A tyrosine on a helix, with two glutamates close by, was the most distinctive residue of this site on the target, an acylphosphatase from Faecalicoccus. The binder was a nanobody, numbered here sequentially along its chain, as is the target. All structures and outcomes came from computation, and none from experiment.

Target sequence: MHFFNHHSQNMKSTSSSSIRKQIRFTGIVQGVGFRFLVQQLANQYHISGWVQNQWDGSVIAQLQGEPDAINKLIEKLYEDHYIQIDEMKQETIPIQMETGFRVRY

Starting nanobody: EVQLVESGGGLVQPGGSLTLSCAASGFTVSSNMMAWYRQAPGKKRELVAAITTSGFTAYMDSVKGRFTISRDNAKNSVYLQMNSLRAEDTAVYYCARFDFEELSFGSWGQGTLVTVSS

Predicted complex (target, then binder):
């Protein structure tokens, strides 16, 4: 309730807080529980979007939420014992009307 | 302006030890994921060790048990303690900060040379 009464609308350029990123992960990212870890973390950090294995062994995710939440999710992936991220190719993409986080097949 | 300055490299015999230091300015090391990378001549740069904002540490397999990454928040510095050094550890070592906008370790120091030779 109090967030609407104390918002910083006089600094509107700083009030835009959600972003959407598409990220291609390469490395040891398939067959190691990667998609389910991303989904678990996304739900924990209130990130919406999806994650999908690619035919070439990479994984693509679209992550929508607060920049700090996305950063925490990425850091947690580096803490996993079985996942090895060799490269992340990312781009910022337009926000979509999407709730929840799903694994895509 | 983000700056990272590595120091502590040098010539050491196999089995010896070195401590590398990375002095950071323009950002707070405790609020960033930090890493040490190394690059031997003719080889790709490789991740040696990382420390997350929560303080979790990770190491490449070949240095586990021999190297320790740490940070000193009061000095805004990151360290790499290297023990039981081997010839294969010879490389230029770089301190790096994770760049959230690029999703990569995109801010680097100029490097410090470690030579392990008898």
């Amino acid at each position: 309730m109090h967030f609407f009464n104390h918002h910083s609308q006089n600094m509107k350029s700083t009030s835009s807080s959600s972003i959407r990123k598409q990220i291609r992960f390469t490395g040891i990212v398939q067959g190691v529980g990667f998609r389910f870890l991303v989904q678990q973390l996304a739900n924990q950090y209130h990130i919406s979007g999806w994650v999908q294995n690619q035919w070439d062994g990479s994984v693509i995710a679209q992550l929508q939420g607060e920049p700090d939440a996305i950063n925490k999710l990425i850091e947690k992936l580096y803490e996993d014992h079985y996942i090895q991220i060799d490269e992340m190719k990312q781009e910022t993409i337009p926000i979509q009307m999407e709730t929840g986080f799903r694994v895509r097949y | 302006e983000v700056q990272l300055v590595e120091s502590g490299g040098g010539l050491v015999q196999p089995g010896g030890s070195l401590t590398l230091s990375c002095a950071a300015s323009g950002f707070t090391v405790s609020s960033n994921m930090m890493a040490w990378y190394r690059q031997a001549p003719g080889k790709k740069r490789e991740l040696v060790a990382a420390i997350t904002t929560s303080g979790f540490t990770a190491y490449m397999d070949s240095v586990k048990g021999r190297f320790t990454i740490s940070r000193d928040n009061a000095k805004n510095s990151v360290y790499l303690q290297m023990n039981s050094l081997r010839a294969e550890d010879t490389a230029v070592y770089y301190c790096a900060r994770f760049d959230f906008e690029e999703l990569s370790f995109g801010s680097w120091g100029q490097g410090t040379l470690v030579t392990v030779s008898s």

Each nanobody mutant was built on and compared with the incumbent, the best design so far.

## Positions 56 and 103

Swapping phenylalanine 56 to tyrosine and leucine 103 to asparagine made predicted affinity fall sharply. Phe56 in CDR2 had rested against target Glu79, and Leu103 in CDR3 against target Ile23, Met88 and Gln90. The mutant could not be placed reliably. A polar amide probably suited that largely greasy patch poorly, although neither swap was tested alone.

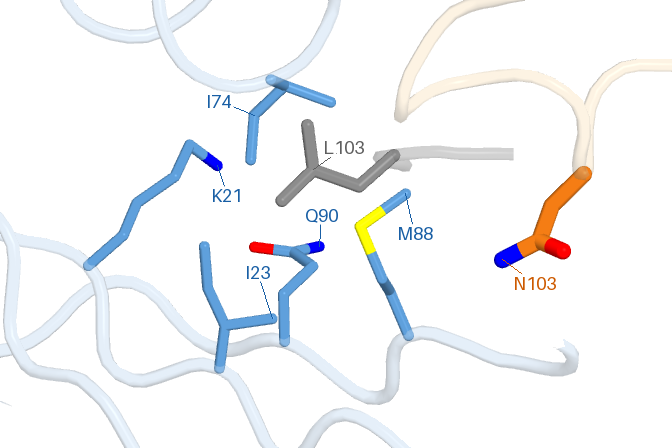
Leucine 103 to asparagine, overlaid on the earlier pose, with the old side chain gray, the new one orange, and target residues including Ile23, Met88 and Gln90 blue. Each close-up shows one of several predicted models, with close polar atoms joined by dashes; some don't hold up in repeat predictions, and the text doesn't count them.

## Positions 100 and 101

Changing phenylalanine 100 to glycine and glutamate 101 to tyrosine was expected to hurt badly. Phe100 had packed against target Lys21, Pro67, Ile70 and Asn71, while the Glu101 backbone hydrogen-bonded to target Lys21 and Gln90. No trustworthy pose emerged. Glycine may have loosened CDR3, but the tyrosine could also have been responsible.

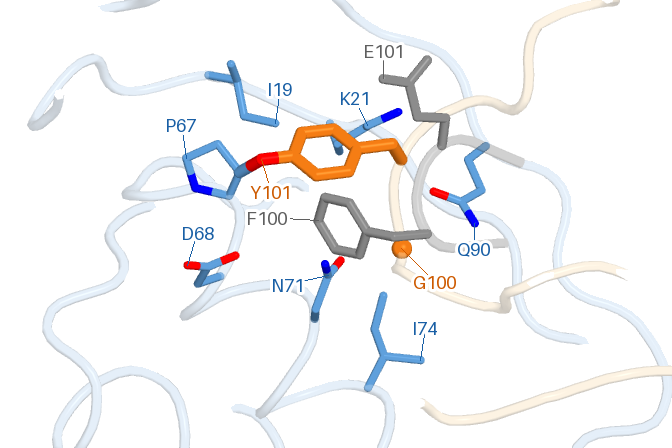
Phenylalanine 100 to glycine and glutamate 101 to tyrosine, with target Lys21, Pro67, Asn71 and Gln90.

## Tryptophan at 100

Swapping phenylalanine 100 to tryptophan left predicted affinity about the same. The larger ring kept target Asn71 but exchanged Lys21, Pro67 and Ile70 for Ile74 and Glu75, farther along the target helix. One packing arrangement was apparently worth about as much as the other, and Phe100 stayed.

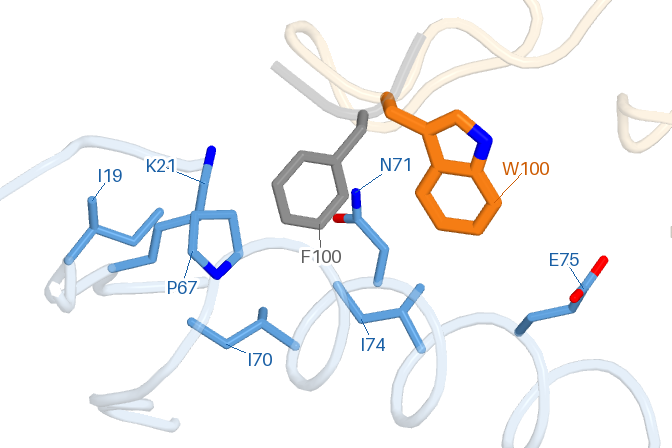
Phenylalanine 100 to tryptophan, with target Lys21, Asn71, Ile74 and Glu75.

## Tyrosine at 102

The swap of glutamate 102 to tyrosine was neutral by the score. Glu102 had only grazed target Met88 and Gln90, and the tyrosine merely brushed the latter. With so little contact, neither charge nor ring seemed to matter.

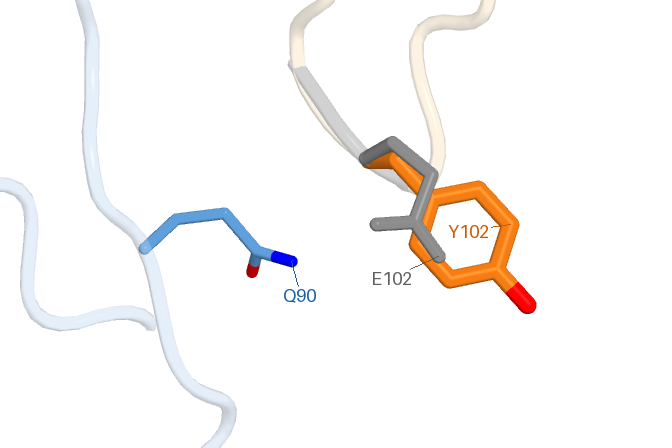
Glutamate 102 to tyrosine, with target Gln90.

## Glutamate at 100

Predicted affinity decreased steeply on changing phenylalanine 100 to glutamate. The ring had lain against target Lys21, Pro67, Ile70 and Asn71, whereas the mutant had no dependable pose. A carboxylate is costly to strip of water, which may have counted against it on this partly nonpolar surface despite the nearby lysine.

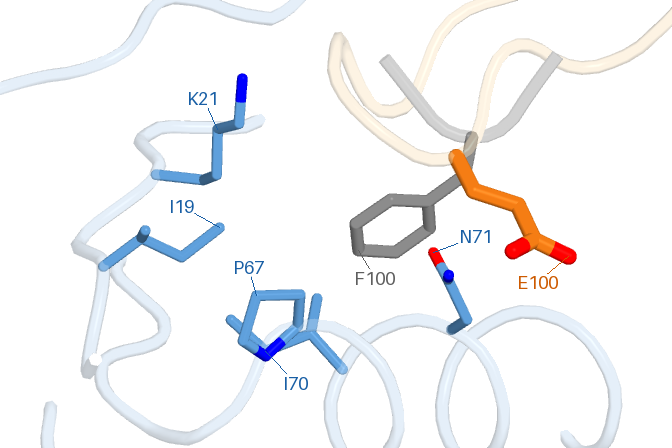
Phenylalanine 100 to glutamate, with target Lys21, Pro67, Ile70 and Asn71.

## Tryptophan at 105

With the swap of phenylalanine 105 to tryptophan, predicted affinity rose, and this mutant replaced the starting design as incumbent. Phe105 had made no lasting target contact, while the larger indole just reached target Tyr78. Elsewhere, binder Lys44 gained a salt bridge to target Asp86. The light touch alone hardly explained the gain, which may have involved a small adjustment across the interface.

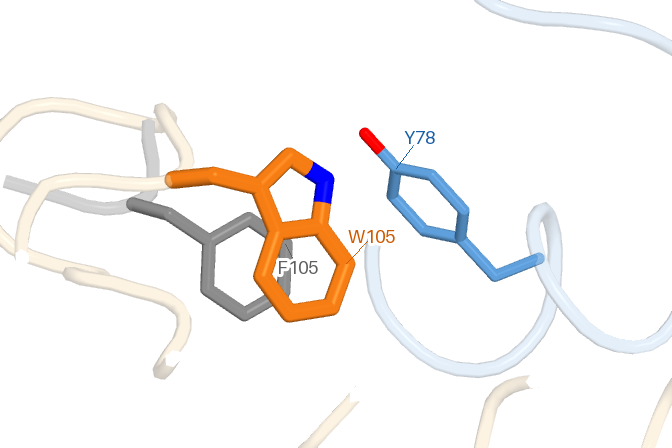
Phenylalanine 105 to tryptophan, with target Tyr78.

## Tryptophan at 103

Changing leucine 103 to tryptophan was expected to reduce affinity greatly. Leucine had nestled among target Ile23, Ile74, Met88 and Gln90, and the mutant yielded no convincing complex. Since tryptophan is also hydrophobic, the size or shape of its double ring was the likelier problem.

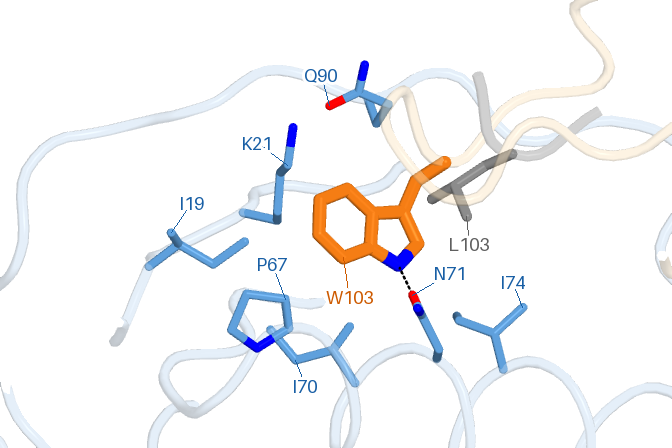
Leucine 103 to tryptophan, with target Lys21, Ile70, Ile74 and Gln90.

## Arginine at 53, threonine at 102

Swapping threonine 53 to arginine and glutamate 102 to threonine produced no clear change in predicted affinity. Arg53 kept the packing and backbone hydrogen bond with target Glu75, replacing threonine's side-chain hydrogen bond with a salt bridge. Thr102 remained peripheral, and the bridge from binder Lys44 to target Asp86 disappeared. Gains and losses apparently balanced, and neither swap was kept.

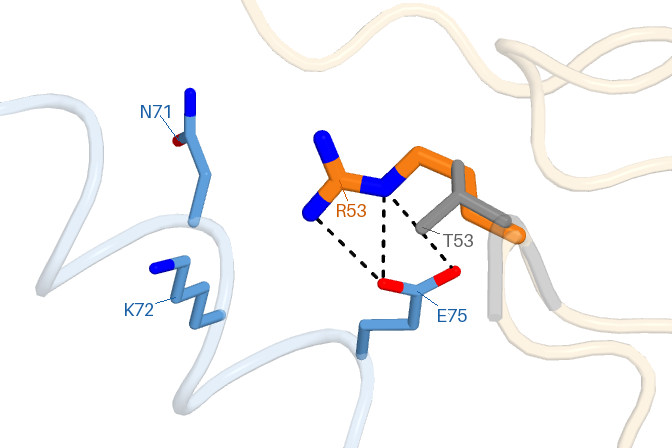
Threonine 53 to arginine, with target Asn71, Lys72 and Glu75.

## Glycine at 54

Predicted affinity held steady after the swap of serine 54 to glycine. In this incumbent the serine only skimmed target Glu79, so there was probably little to lose when glycine left it. Binder Thr52 also lost its hydrogen bond to that glutamate, and binder Lys44 its salt bridge, at no evident cost. Ser54 stayed.

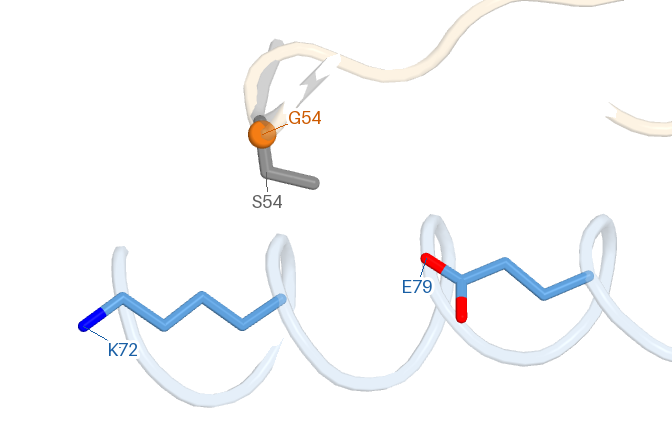
Serine 54 to glycine, with target Lys72 and Glu79.

## Tryptophan at 98

Changing phenylalanine 98 to tryptophan gave a mutant level with the incumbent by the score. The new ring still lay against target Ile74 and Met88, but left target Tyr78 and hydrogen-bonded to target Asn71. The pose shifted, moving binder Leu103 off target Ile23 and onto Lys21 and Ile70. Contacts seemed rearranged with no net benefit, and Phe98 remained.

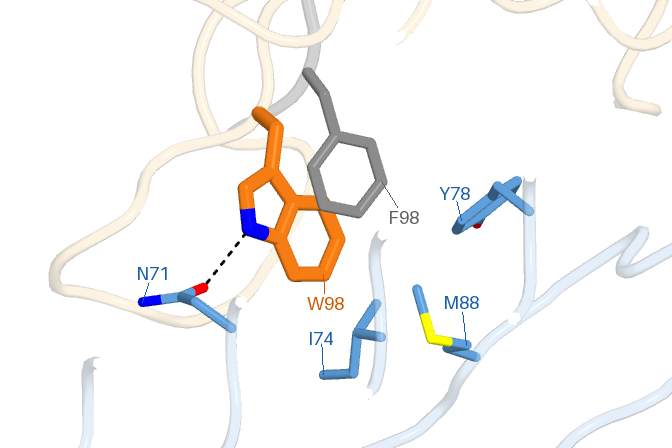
Phenylalanine 98 to tryptophan, with target Asn71, Ile74, Tyr78 and Met88.

## Positions 58 and 105

Together, alanine 58 to lysine and tryptophan 105 to methionine were far inferior by the score. Both original residues had lightly touched target Tyr78, and the mutant's placement was uncertain. Lysine may have crowded the interface, or methionine may have been a poor substitute for a ring; the effects could not be separated.

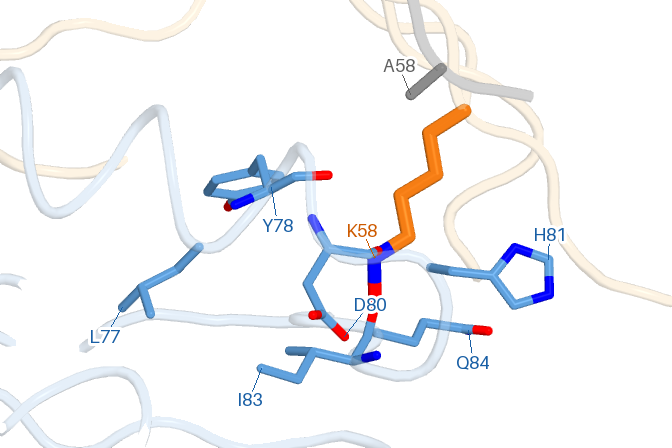
Alanine 58 to lysine, with target Tyr78, Asp80, His81 and Gln84.

## Serine at 100

Swapping phenylalanine 100 to serine increased predicted affinity, and Ser100 joined Trp105 in the incumbent. The ring had by then been resting on target Asn71 and Glu75, and serine kept only Asn71. As the pose shifted, binder Leu103 gained packing on target Lys21 and Ile70, and the backbone of binder Glu102 bonded to that lysine. Other contacts went, including binder Phe98 on target Tyr78. A small, uncharged side chain may have let CDR3 settle better, without glutamate's charge or glycine's flexibility.

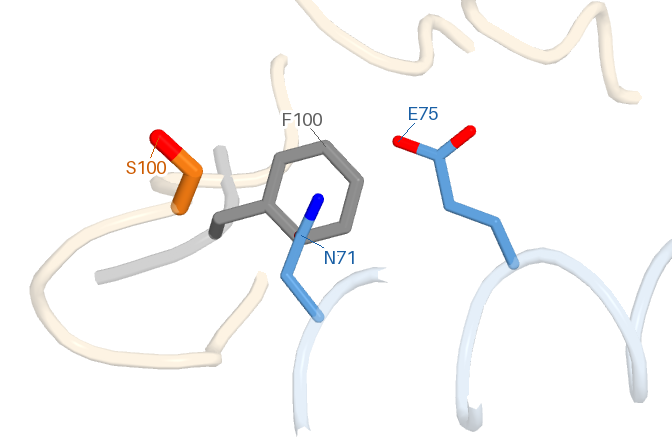
Phenylalanine 100 to serine, with target Asn71 and Glu75.

## Tyrosine at 54

Predicted affinity fell with the swap of serine 54 to tyrosine. In the new incumbent, serine hydrogen-bonded to target Glu79, whereas tyrosine lay against target Lys72 and Glu75. Both carry a hydroxyl, but tyrosine holds it much farther out, and its packing apparently did not repay the lost bond.

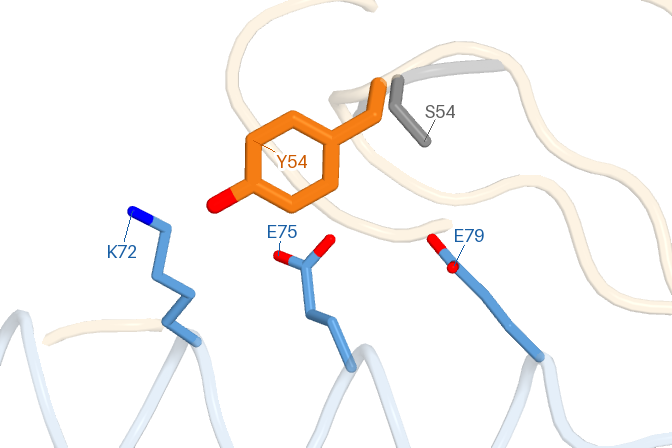
Serine 54 to tyrosine, with target Lys72, Glu75 and Glu79.

## Histidine at 52

Changing threonine 52 to histidine was expected to hurt severely. Threonine had fitted against target Glu75 and Glu79 and hydrogen-bonded to the latter. The mutant lacked a reliable pose, plausibly because an imidazole ring could not match the fit of a compact hydroxyl side chain.

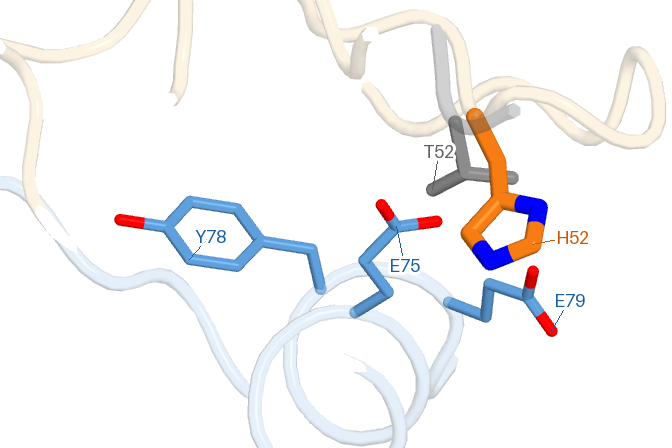
Threonine 52 to histidine, overlaid on the earlier pose, with target Glu75, Tyr78 and Glu79.

## Asparagine at 53

The swap of threonine 53 to asparagine caused a large decrease in predicted affinity. Threonine had held target Glu75 through packing and through backbone and side-chain hydrogen bonds. Asparagine scarcely reached it, and binder Thr52 lost its packing there too. Asparagine can donate hydrogen bonds, so its geometry was probably at fault.

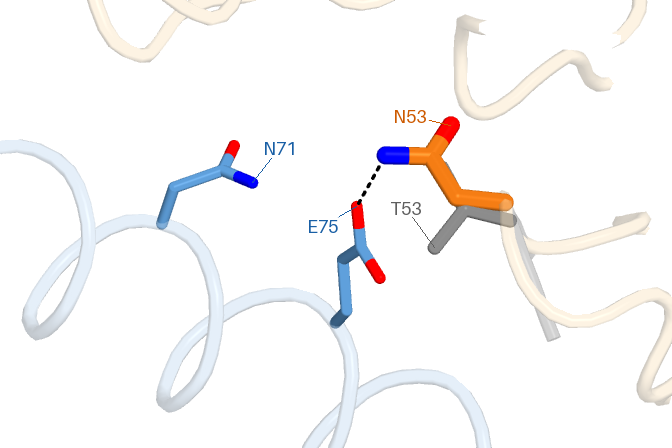
Threonine 53 to asparagine, with target Asn71 and Glu75.

## Arginine at 53

On its own, threonine 53 to arginine left predicted affinity essentially unchanged. Arginine traded the hydrogen bonds for salt bridges to target Asp68 and Glu75. Meanwhile, binder Ser100 and Leu103 lost packing on target Asn71 and Ile74, respectively. Those losses may have offset the charge pairing, and Thr53 stayed.

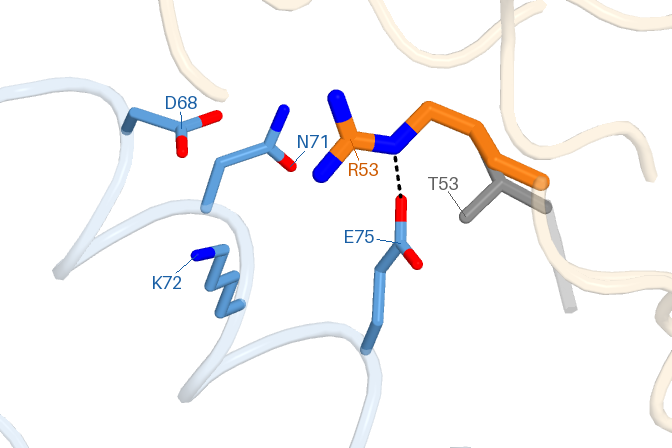
Threonine 53 to arginine, with target Asp68 and Glu75.

## Serine at 53, threonine at 102

Swapping threonine 53 to serine and glutamate 102 to threonine was expected neither to help nor to hurt. Serine lost the packing on target Glu75 but preserved the hydrogen bonding, suggesting that threonine's methyl group was dispensable. Thr102 kept the backbone bond to target Lys21, and binder Lys44 gained a salt bridge to target Glu87. The incumbent stood.

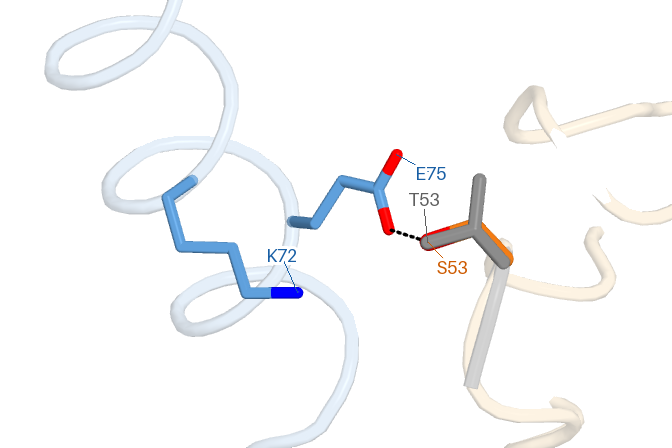
Threonine 53 to serine, with target Lys72 and Glu75.

## Arginine at 56, phenylalanine at 103

Changing phenylalanine 56 to arginine and leucine 103 to phenylalanine was expected to enhance affinity, and both swaps entered the incumbent. Arg56 kept the packing on target Glu79 and added a salt bridge, despite the like charge of nearby target Lys76. Phe103 retained target Lys21, Ile70 and Asn71, gave up Ile74, and reached Ile19 and Pro67.

Elsewhere, binder Tyr37 bonded to the backbone of target Ile85, and binder Ser100 exchanged packing on target Asn71 for a backbone hydrogen bond, while binder Glu102 let go of target Lys21. Charge pairing and a flat ring on a nonpolar patch were both plausible contributors, but neither swap was isolated.

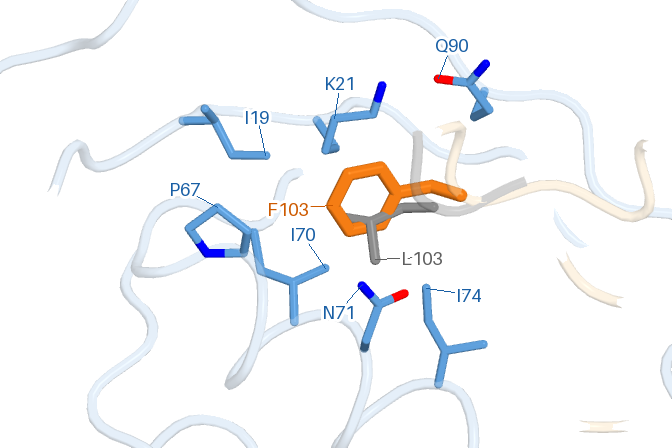
Leucine 103 to phenylalanine, with target Ile19, Lys21, Pro67, Ile70 and Asn71.

## Lysine at 54

Swapping serine 54 to lysine was inferior by the score. Serine's hydrogen bond to target Glu79 vanished, lysine found no stable partner, and binder Arg56 lost its salt bridge to the same glutamate. A positive charge near an acidic patch was apparently no substitute for a well-placed hydroxyl.

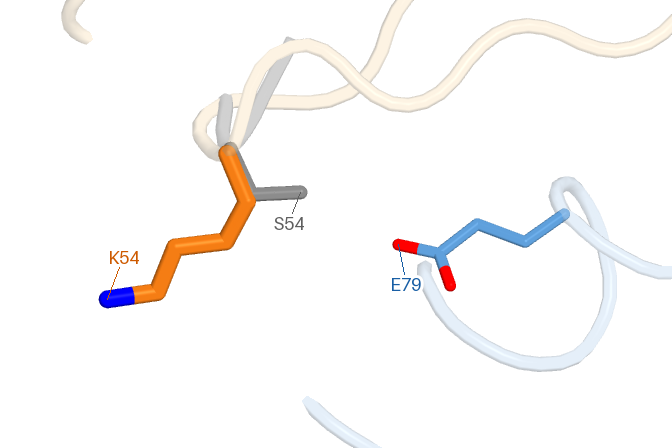
Serine 54 to lysine, with target Glu79.

## What the predictions favored

The best design combined phenylalanine 56 to arginine, phenylalanine 100 to serine, leucine 103 to phenylalanine and phenylalanine 105 to tryptophan. It was far superior to the start by the score, and its interface was confidently modelled.

Final nanobody: EVQLVESGGGLVQPGGSLTLSCAASGFTVSSNMMAWYRQAPGKKRELVAAITTSGRTAYMDSVKGRFTISRDNAKNSVYLQMNSLRAEDTAVYYCARFDSEEFSWGSWGQGTLVTVSS

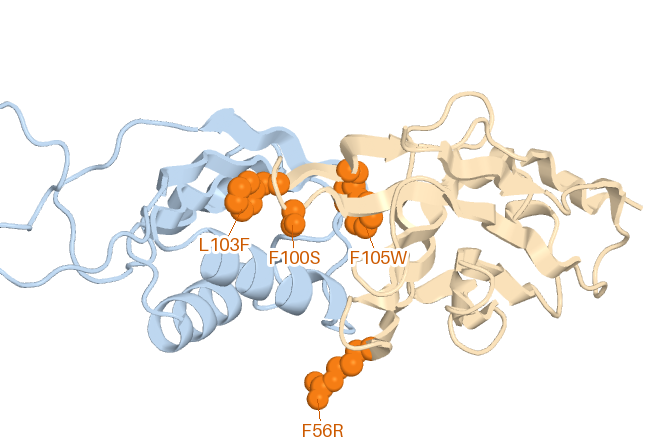
The final complex, with the target pale blue, the binder pale orange, and side chains that differ from the start as orange spheres.

Facing target Glu75 and Glu79, the predictions favored compact hydroxyl side chains at binder positions 52 to 54, with serine or arginine also tolerated at 53. Arginine at 56 was favored jointly with phenylalanine at 103, whose ring covered the patch around target Ile19, Pro67 and Ile70. In the rest of CDR3, they favored an aromatic at 98 against target Ile74 and Met88, serine at 100 beside target Asn71, and tryptophan at 105, which finally packed on and hydrogen-bonded to target Tyr78. Binder position 102 tolerated the swaps tried. Framework residues Tyr37, Leu47, Met60 and Lys64 added contacts but were never varied.

The predictions argued against histidine at binder position 52, asparagine at 53, large side chains at 54, glutamate at 100 and tryptophan at 103. Lysine at 58, glycine at 100 and asparagine at 103 were also suspect, though each was seen only alongside another swap.